Interviewer: The target is a DUF2867 domain-containing protein from an unclassified Polaromonas, possibly just one domain of it: MVQSVPIPAACPLATTQHNADFADAYQVLVPASALTATEIYRAITRRTPAWVEKLMWLRNRVVQPFGLKNLGAMSAVREGEALPGQRMGLFEVVSSNAHELILQDDDKHLVARLSVLKETHDGTHDKLTLSTVVHIHNTLGRTYMFFVGPAHKVIAPAVMRRAPQAVAASLRESGP

The starting design is a 75-residue minibinder: SEEEDERELVAVFLAFFDALEKGKAKGISKKTLLYLHKKFKEGANDPNVQKLIKSPKLRKAIQKKMKKAEKAINA

How does it sit?

Designer: Every structure and binding change here is a computational prediction, not an observation. The binder's first helix lies across a helical, largely hydrophobic surface. At one end, its Asp5 and Glu8 pair with target Arg162 and Arg161. Its Leu9, Val12 and Phe13 gather around target Leu55, while its Ala19, Leu20, Ile28, Leu36 and Phe40 surround target Phe147. The second helix also covers target Val62, and the third reaches target Trp51 and Lys54.

Interviewer: Call the best design so far the parent. Is binding better after A15D?

Designer: No, it is predicted to be far worse. Binder Ala15 just grazes target Pro150, and the mutant has no reliable placement. Aspartate probably puts a charge where nonpolar surroundings cannot compensate for it.

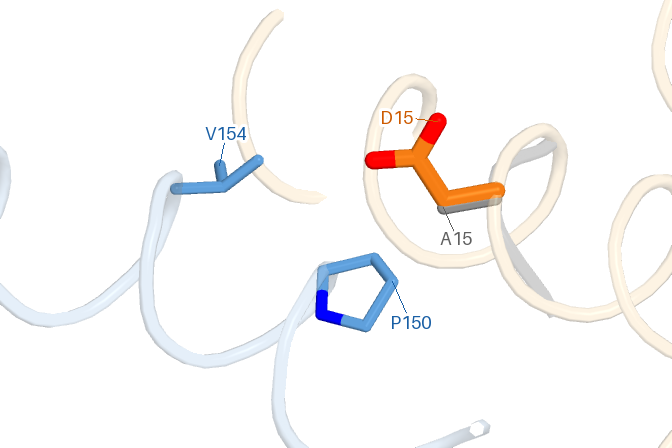
A15D laid onto the parent's pose near target Pro150 and Val154, with the old side chain gray, the new one orange and target residues blue. The close-ups each come from a single predicted structure, whose polar contacts are dashed; the discussion ignores those that don't recur across predictions.

Interviewer: Would the L20S mutant outcompete the parent?

Designer: No, it is expected to lose. Binder Leu20 rests against target Phe147, which serine hardly reaches. Binder Phe40 also shifts from that ring to target Leu58, while binder Phe16 moves onto it. A small polar side chain seems to cover the ring poorly.

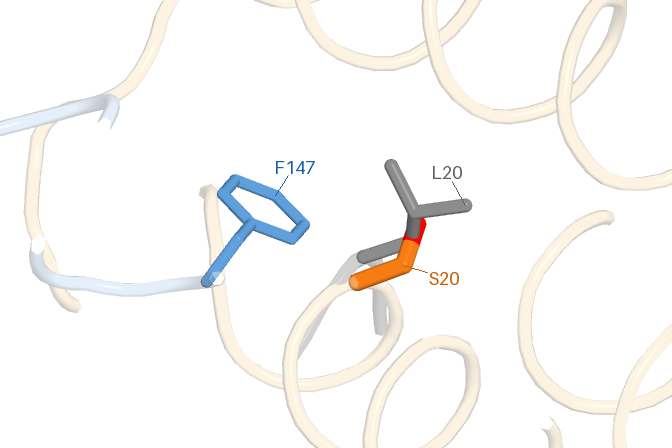
L20S beside target Phe147.

Interviewer: True or false: L9F/F40Y would cost some binding.

Designer: True, the predicted loss is large. In the parent, Leu9 touches target Trp51 and Leu55, and Phe40 touches target Phe147. The mutant finds no convincing pose. Extra bulk or a buried hydroxyl could be responsible, but their effects cannot be separated.

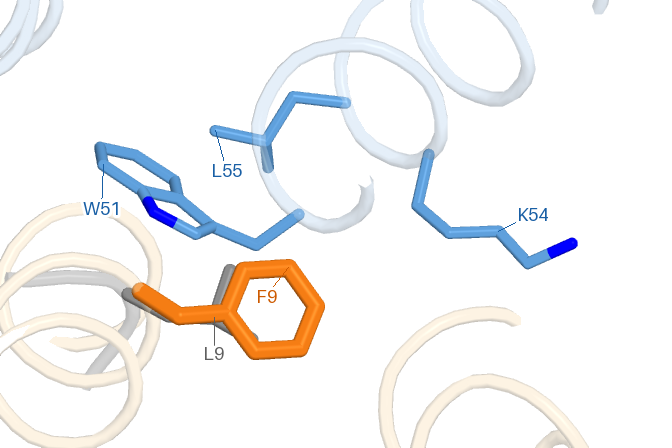
L9F with target Trp51, Lys54 and Leu55.

Interviewer: Does F13D/F40L/D46M weaken or strengthen binding?

Designer: It weakens modelled binding severely, leaving the pose uncertain. Binder Phe13 normally covers target Leu55 and Leu58, an unlikely home for aspartate. The mutant also loses the Phe40 ring beside target Phe147 and replaces Asp46, which skims target Trp57, so the blame may be shared.

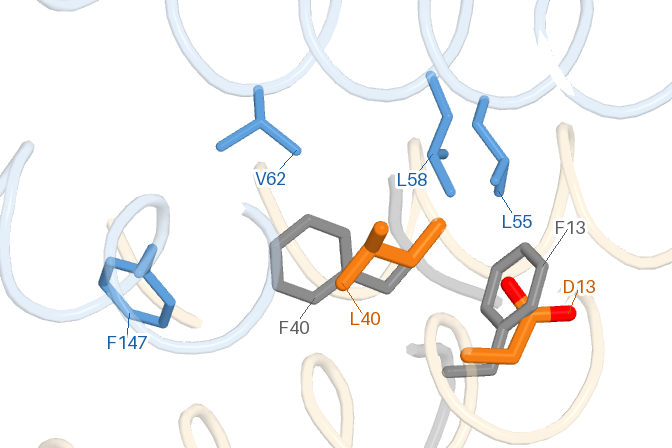
F40L and F13D with target Leu55, Leu58, Val62 and Phe147.

Interviewer: Where does V12T/L20Q/F40K land relative to the parent?

Designer: Far below it in predicted binding, with no dependable pose. Binder Val12 meets target Leu55 and Val154, while binder Leu20 and Phe40 meet target Phe147. Making all three polar or charged probably removes much of the benefit of burying them.

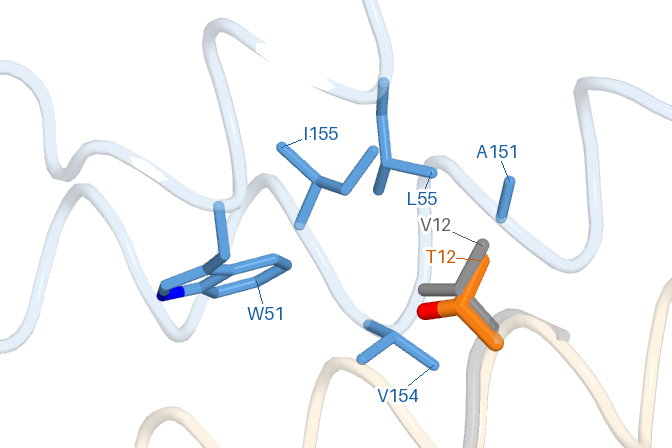
V12T laid onto the parent's pose among target Trp51, Leu55, Ala151, Val154 and Ile155.

Interviewer: Should D5I/L33F be avoided?

Designer: Yes, computed binding drops sharply, and the placement becomes unclear. Binder Asp5 hydrogen-bonds to target Trp51 and forms a salt bridge with target Arg162; an isoleucine side chain can do neither. Binder Leu33 only brushes target Phe147, though enlarging it might also disturb packing.

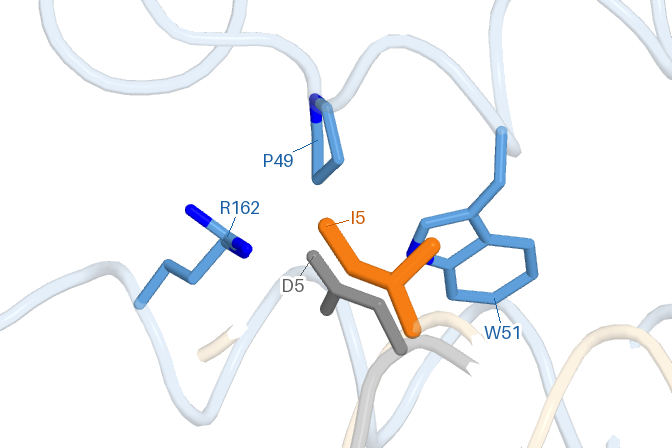
D5I laid onto the parent's pose near target Pro49, Trp51 and Arg162.

Interviewer: Is binding better after A19E/G43Q, or not?

Designer: It is predicted to be much worse. Binder Ala19 sits against target Phe146 and Phe147, and binder Gly43 lies just within reach of target Leu58. A carboxylate beside those rings may be costly, or glutamine may crowd the interface. Without a trustworthy pose, both remain possible.

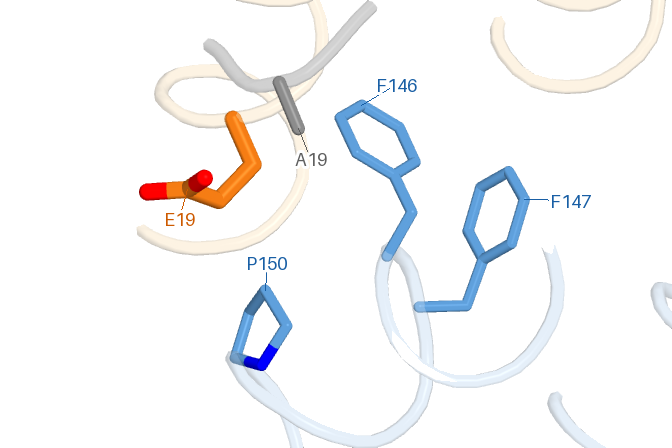
A19E with target Phe146, Phe147 and Pro150.

Interviewer: Would L52K outcompete the parent for the target?

Designer: No, the prediction is that it would lose. Binder Leu52 leans on target Trp51, and the lysine mutant cannot be placed with confidence. This edge of the tryptophan apparently prefers an uncharged, hydrophobic neighbour.

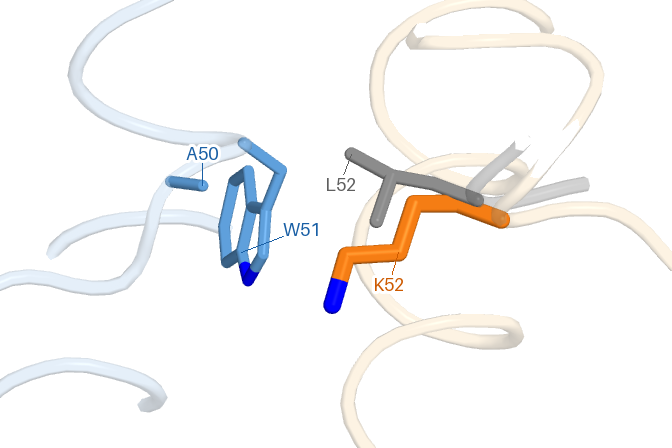
L52K beside target Ala50 and Trp51.

Interviewer: True or false: D5E would cost the binder some of its binding.

Designer: True, modelled binding is lost. Glutamate still touches target Trp51 and pairs with target Arg162, but the hydrogen bond to the tryptophan disappears. Binder Glu8 gains a salt bridge to that arginine and leaves target Val154. Charge alone seems insufficient here, and aspartate's shorter reach probably fits better.

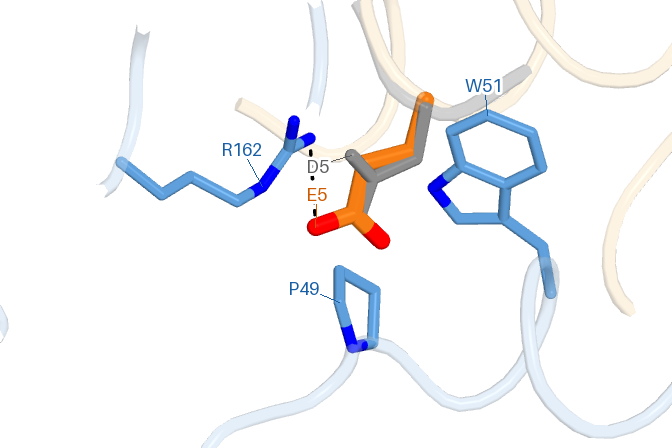
D5E with target Pro49, Trp51 and Arg162.

Interviewer: Does V49F/I53L weaken or strengthen binding?

Designer: It weakens predicted binding, and the binder sits differently. Its Val49 contacts target Lys54, whereas phenylalanine finds no lasting partner. Binder position 53 has no stable target contact before or after. Either change might alter how the third helix settles.

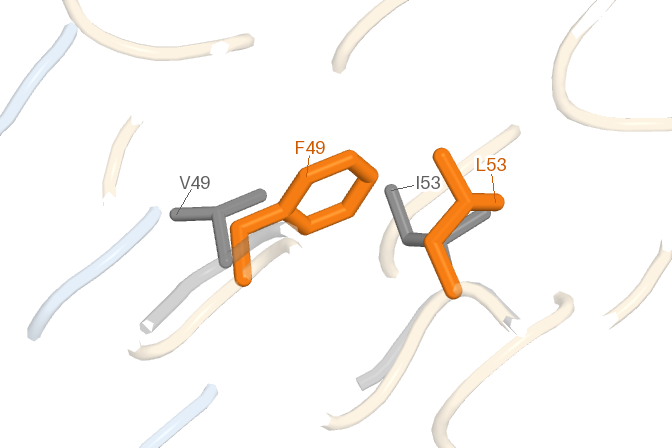
V49F and I53L, with the parent laid onto the mutant's pose.

Interviewer: Where does L20F/K26A land relative to the parent?

Designer: Far above it in predicted binding, so it becomes the parent. Binder Phe20 keeps the contact with target Phe147, and Ala26 keeps lysine's contact with target Phe146. Binder Phe16 gains target Phe147 as binder Ile28 loses it. Ring against ring packing could help, as could removing a charge beside an aromatic patch, but the contacts alone do not explain so large a gain.

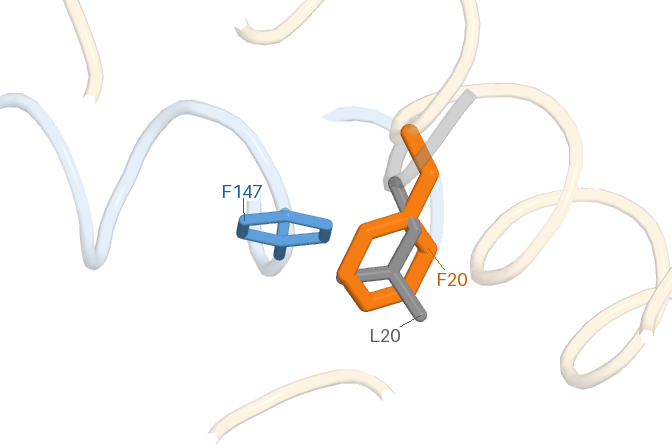
L20F beside target Phe147.

Interviewer: Should F16M/K39Y/E42Q be avoided?

Designer: Yes, binding is expected to drop. Binder Met16 keeps target Ala151 but loses Phe147. Binder Tyr39 still touches target Val62 and removes a positive charge near target Arg61, yet Gln42 gives up glutamate's salt bridge to that arginine. Binder Tyr35 also loses its hydrogen bond to the target backbone. These losses seem to outweigh a new salt bridge from binder Asp46 to target Lys54.

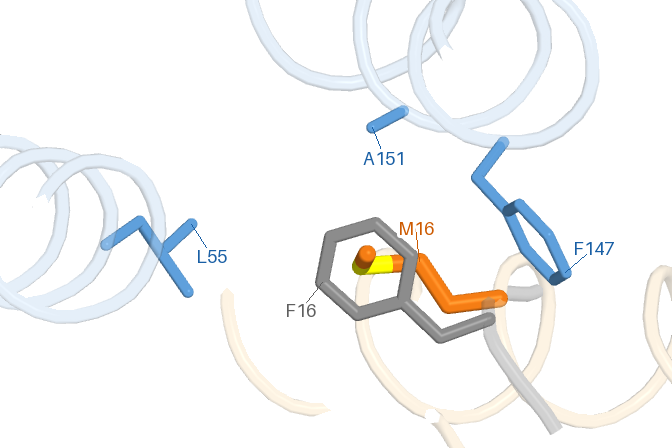
F16M with target Leu55, Phe147 and Ala151.

Interviewer: Is binding better after N48E?

Designer: Better, yes, by prediction, and the change is carried forward. Binder Asn48 merely rests against target Lys54. Glutamate keeps that contact and adds a salt bridge, and binder Asp46 now pairs with the same lysine. Complementary charge is the likely reason for the gain.

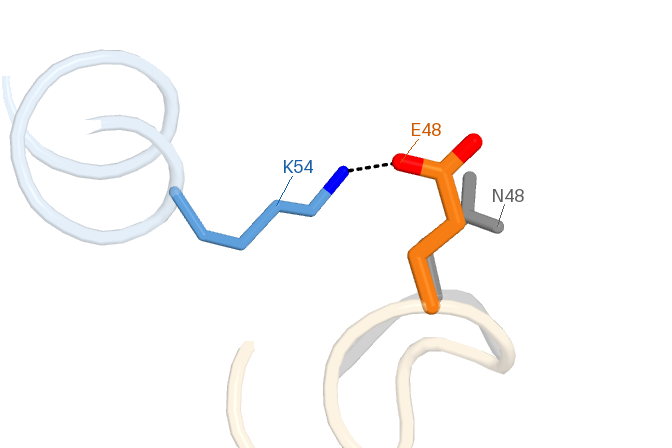
N48E beside target Lys54.

Interviewer: Would F40N/D46S/L52F outcompete this parent?

Designer: No, it is expected to lose badly, and no clear pose emerges. The parent's Phe40 covers target Phe147, its Asp46 pairs with target Lys54, and its Leu52 touches target Trp51. Losing a ring and a charge while adding bulk could upset all three sites.

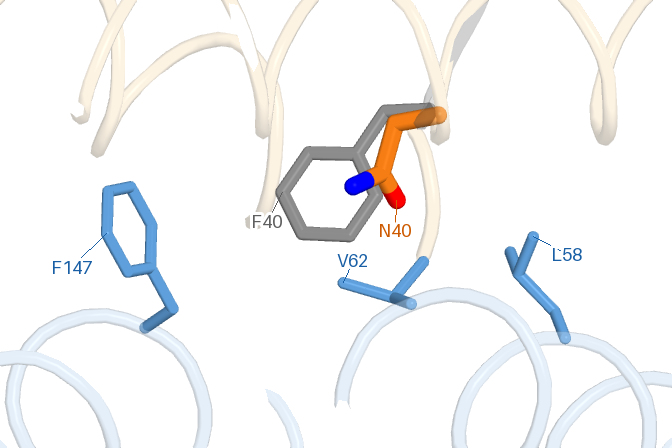
F40N with target Leu58, Val62 and Phe147.

Interviewer: True or false: F40Y/E42D/L52M would cost some binding.

Designer: True, computed binding falls. Binder Tyr40 keeps target Phe147 and adds Leu58, while binder Met52 keeps target Trp51 and adds Ala50. However, shortening binder Glu42 to aspartate breaks its salt bridge with target Arg61. That loss, or burying tyrosine's hydroxyl, may outweigh the extra packing.

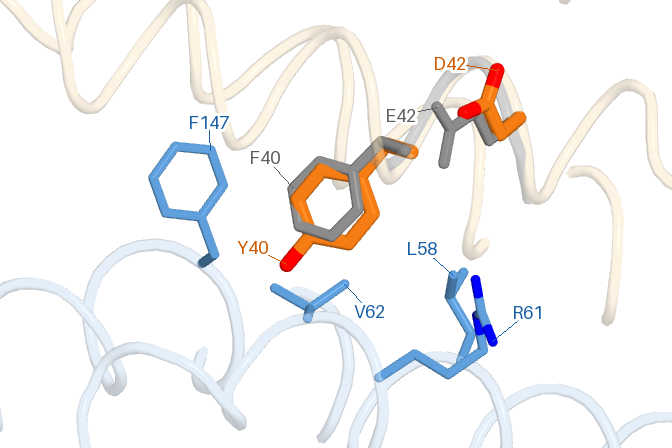
F40Y and E42D with target Leu58, Arg61, Val62 and Phe147.

Interviewer: Does A19K/F20L/L52M weaken or strengthen binding?

Designer: It strengthens predicted binding, and this mutant becomes the parent. Binder Lys19 keeps alanine's contacts with target Phe146 and Phe147 and extends to Pro150. Its long hydrocarbon stem may cover that surface while the charge stays in water, which could be harder for glutamate. The restored binder Leu20 still meets target Phe147, and binder Ile28 returns to that ring. Binder Met52 again adds target Ala50, but it also appears in a losing mutant, and no single change can take the credit.

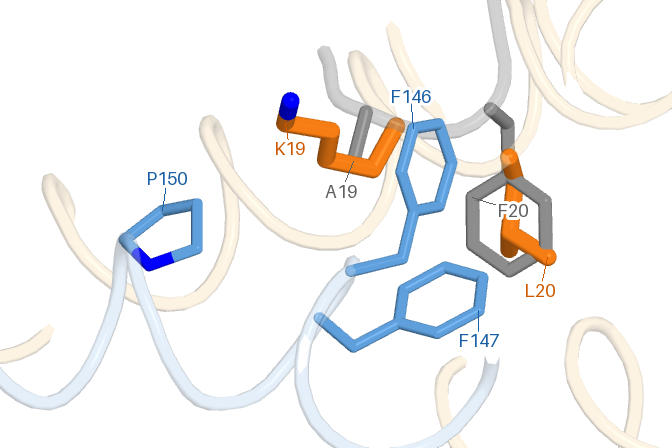
A19K and F20L with target Phe146, Phe147 and Pro150.

Interviewer: Which design ranks best overall?

Designer: That mutant, carrying A19K/K26A/N48E/L52M relative to the start and predicted to bind far better than it: SEEEDERELVAVFLAFFDKLEKGKAAGISKKTLLYLHKKFKEGANDPEVQKMIKSPKLRKAIQKKMKKAEKAINA

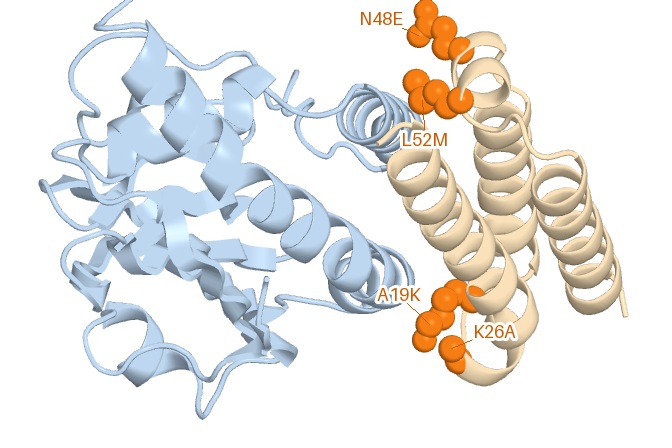
The final complex, with the target pale blue, the binder pale orange and the side chains of A19K/K26A/N48E/L52M as orange spheres.

Interviewer: What does this target want from a binder?

Designer: The predictions favor a hydrophobic centre with matched charges around it. Binder Leu9, Val12 and Phe13 cover the patch around target Leu55. Binder Phe16, Ile28, Leu36, Phe40 and a leucine or phenylalanine at 20 enclose target Phe147, with binder Lys19 and Ala26 against target Phe146. Leucine or methionine at binder position 52 suits target Trp51, and binder Tyr35 hydrogen-bonds to the backbone of target Val62.

At the rim, they favor acidic binder residues: Asp5 for target Arg162 and Trp51, Glu4 and Glu8 for target Arg161, and Asp46 and Glu48 for target Lys54. In the binder, they argue against aspartate at 15, serine at 20, lysine at 52 and even glutamate at 5. Every mutant replacing binder Phe40 or Glu42 also ranks lower, though always with other changes present, so keeping both is the cautious choice.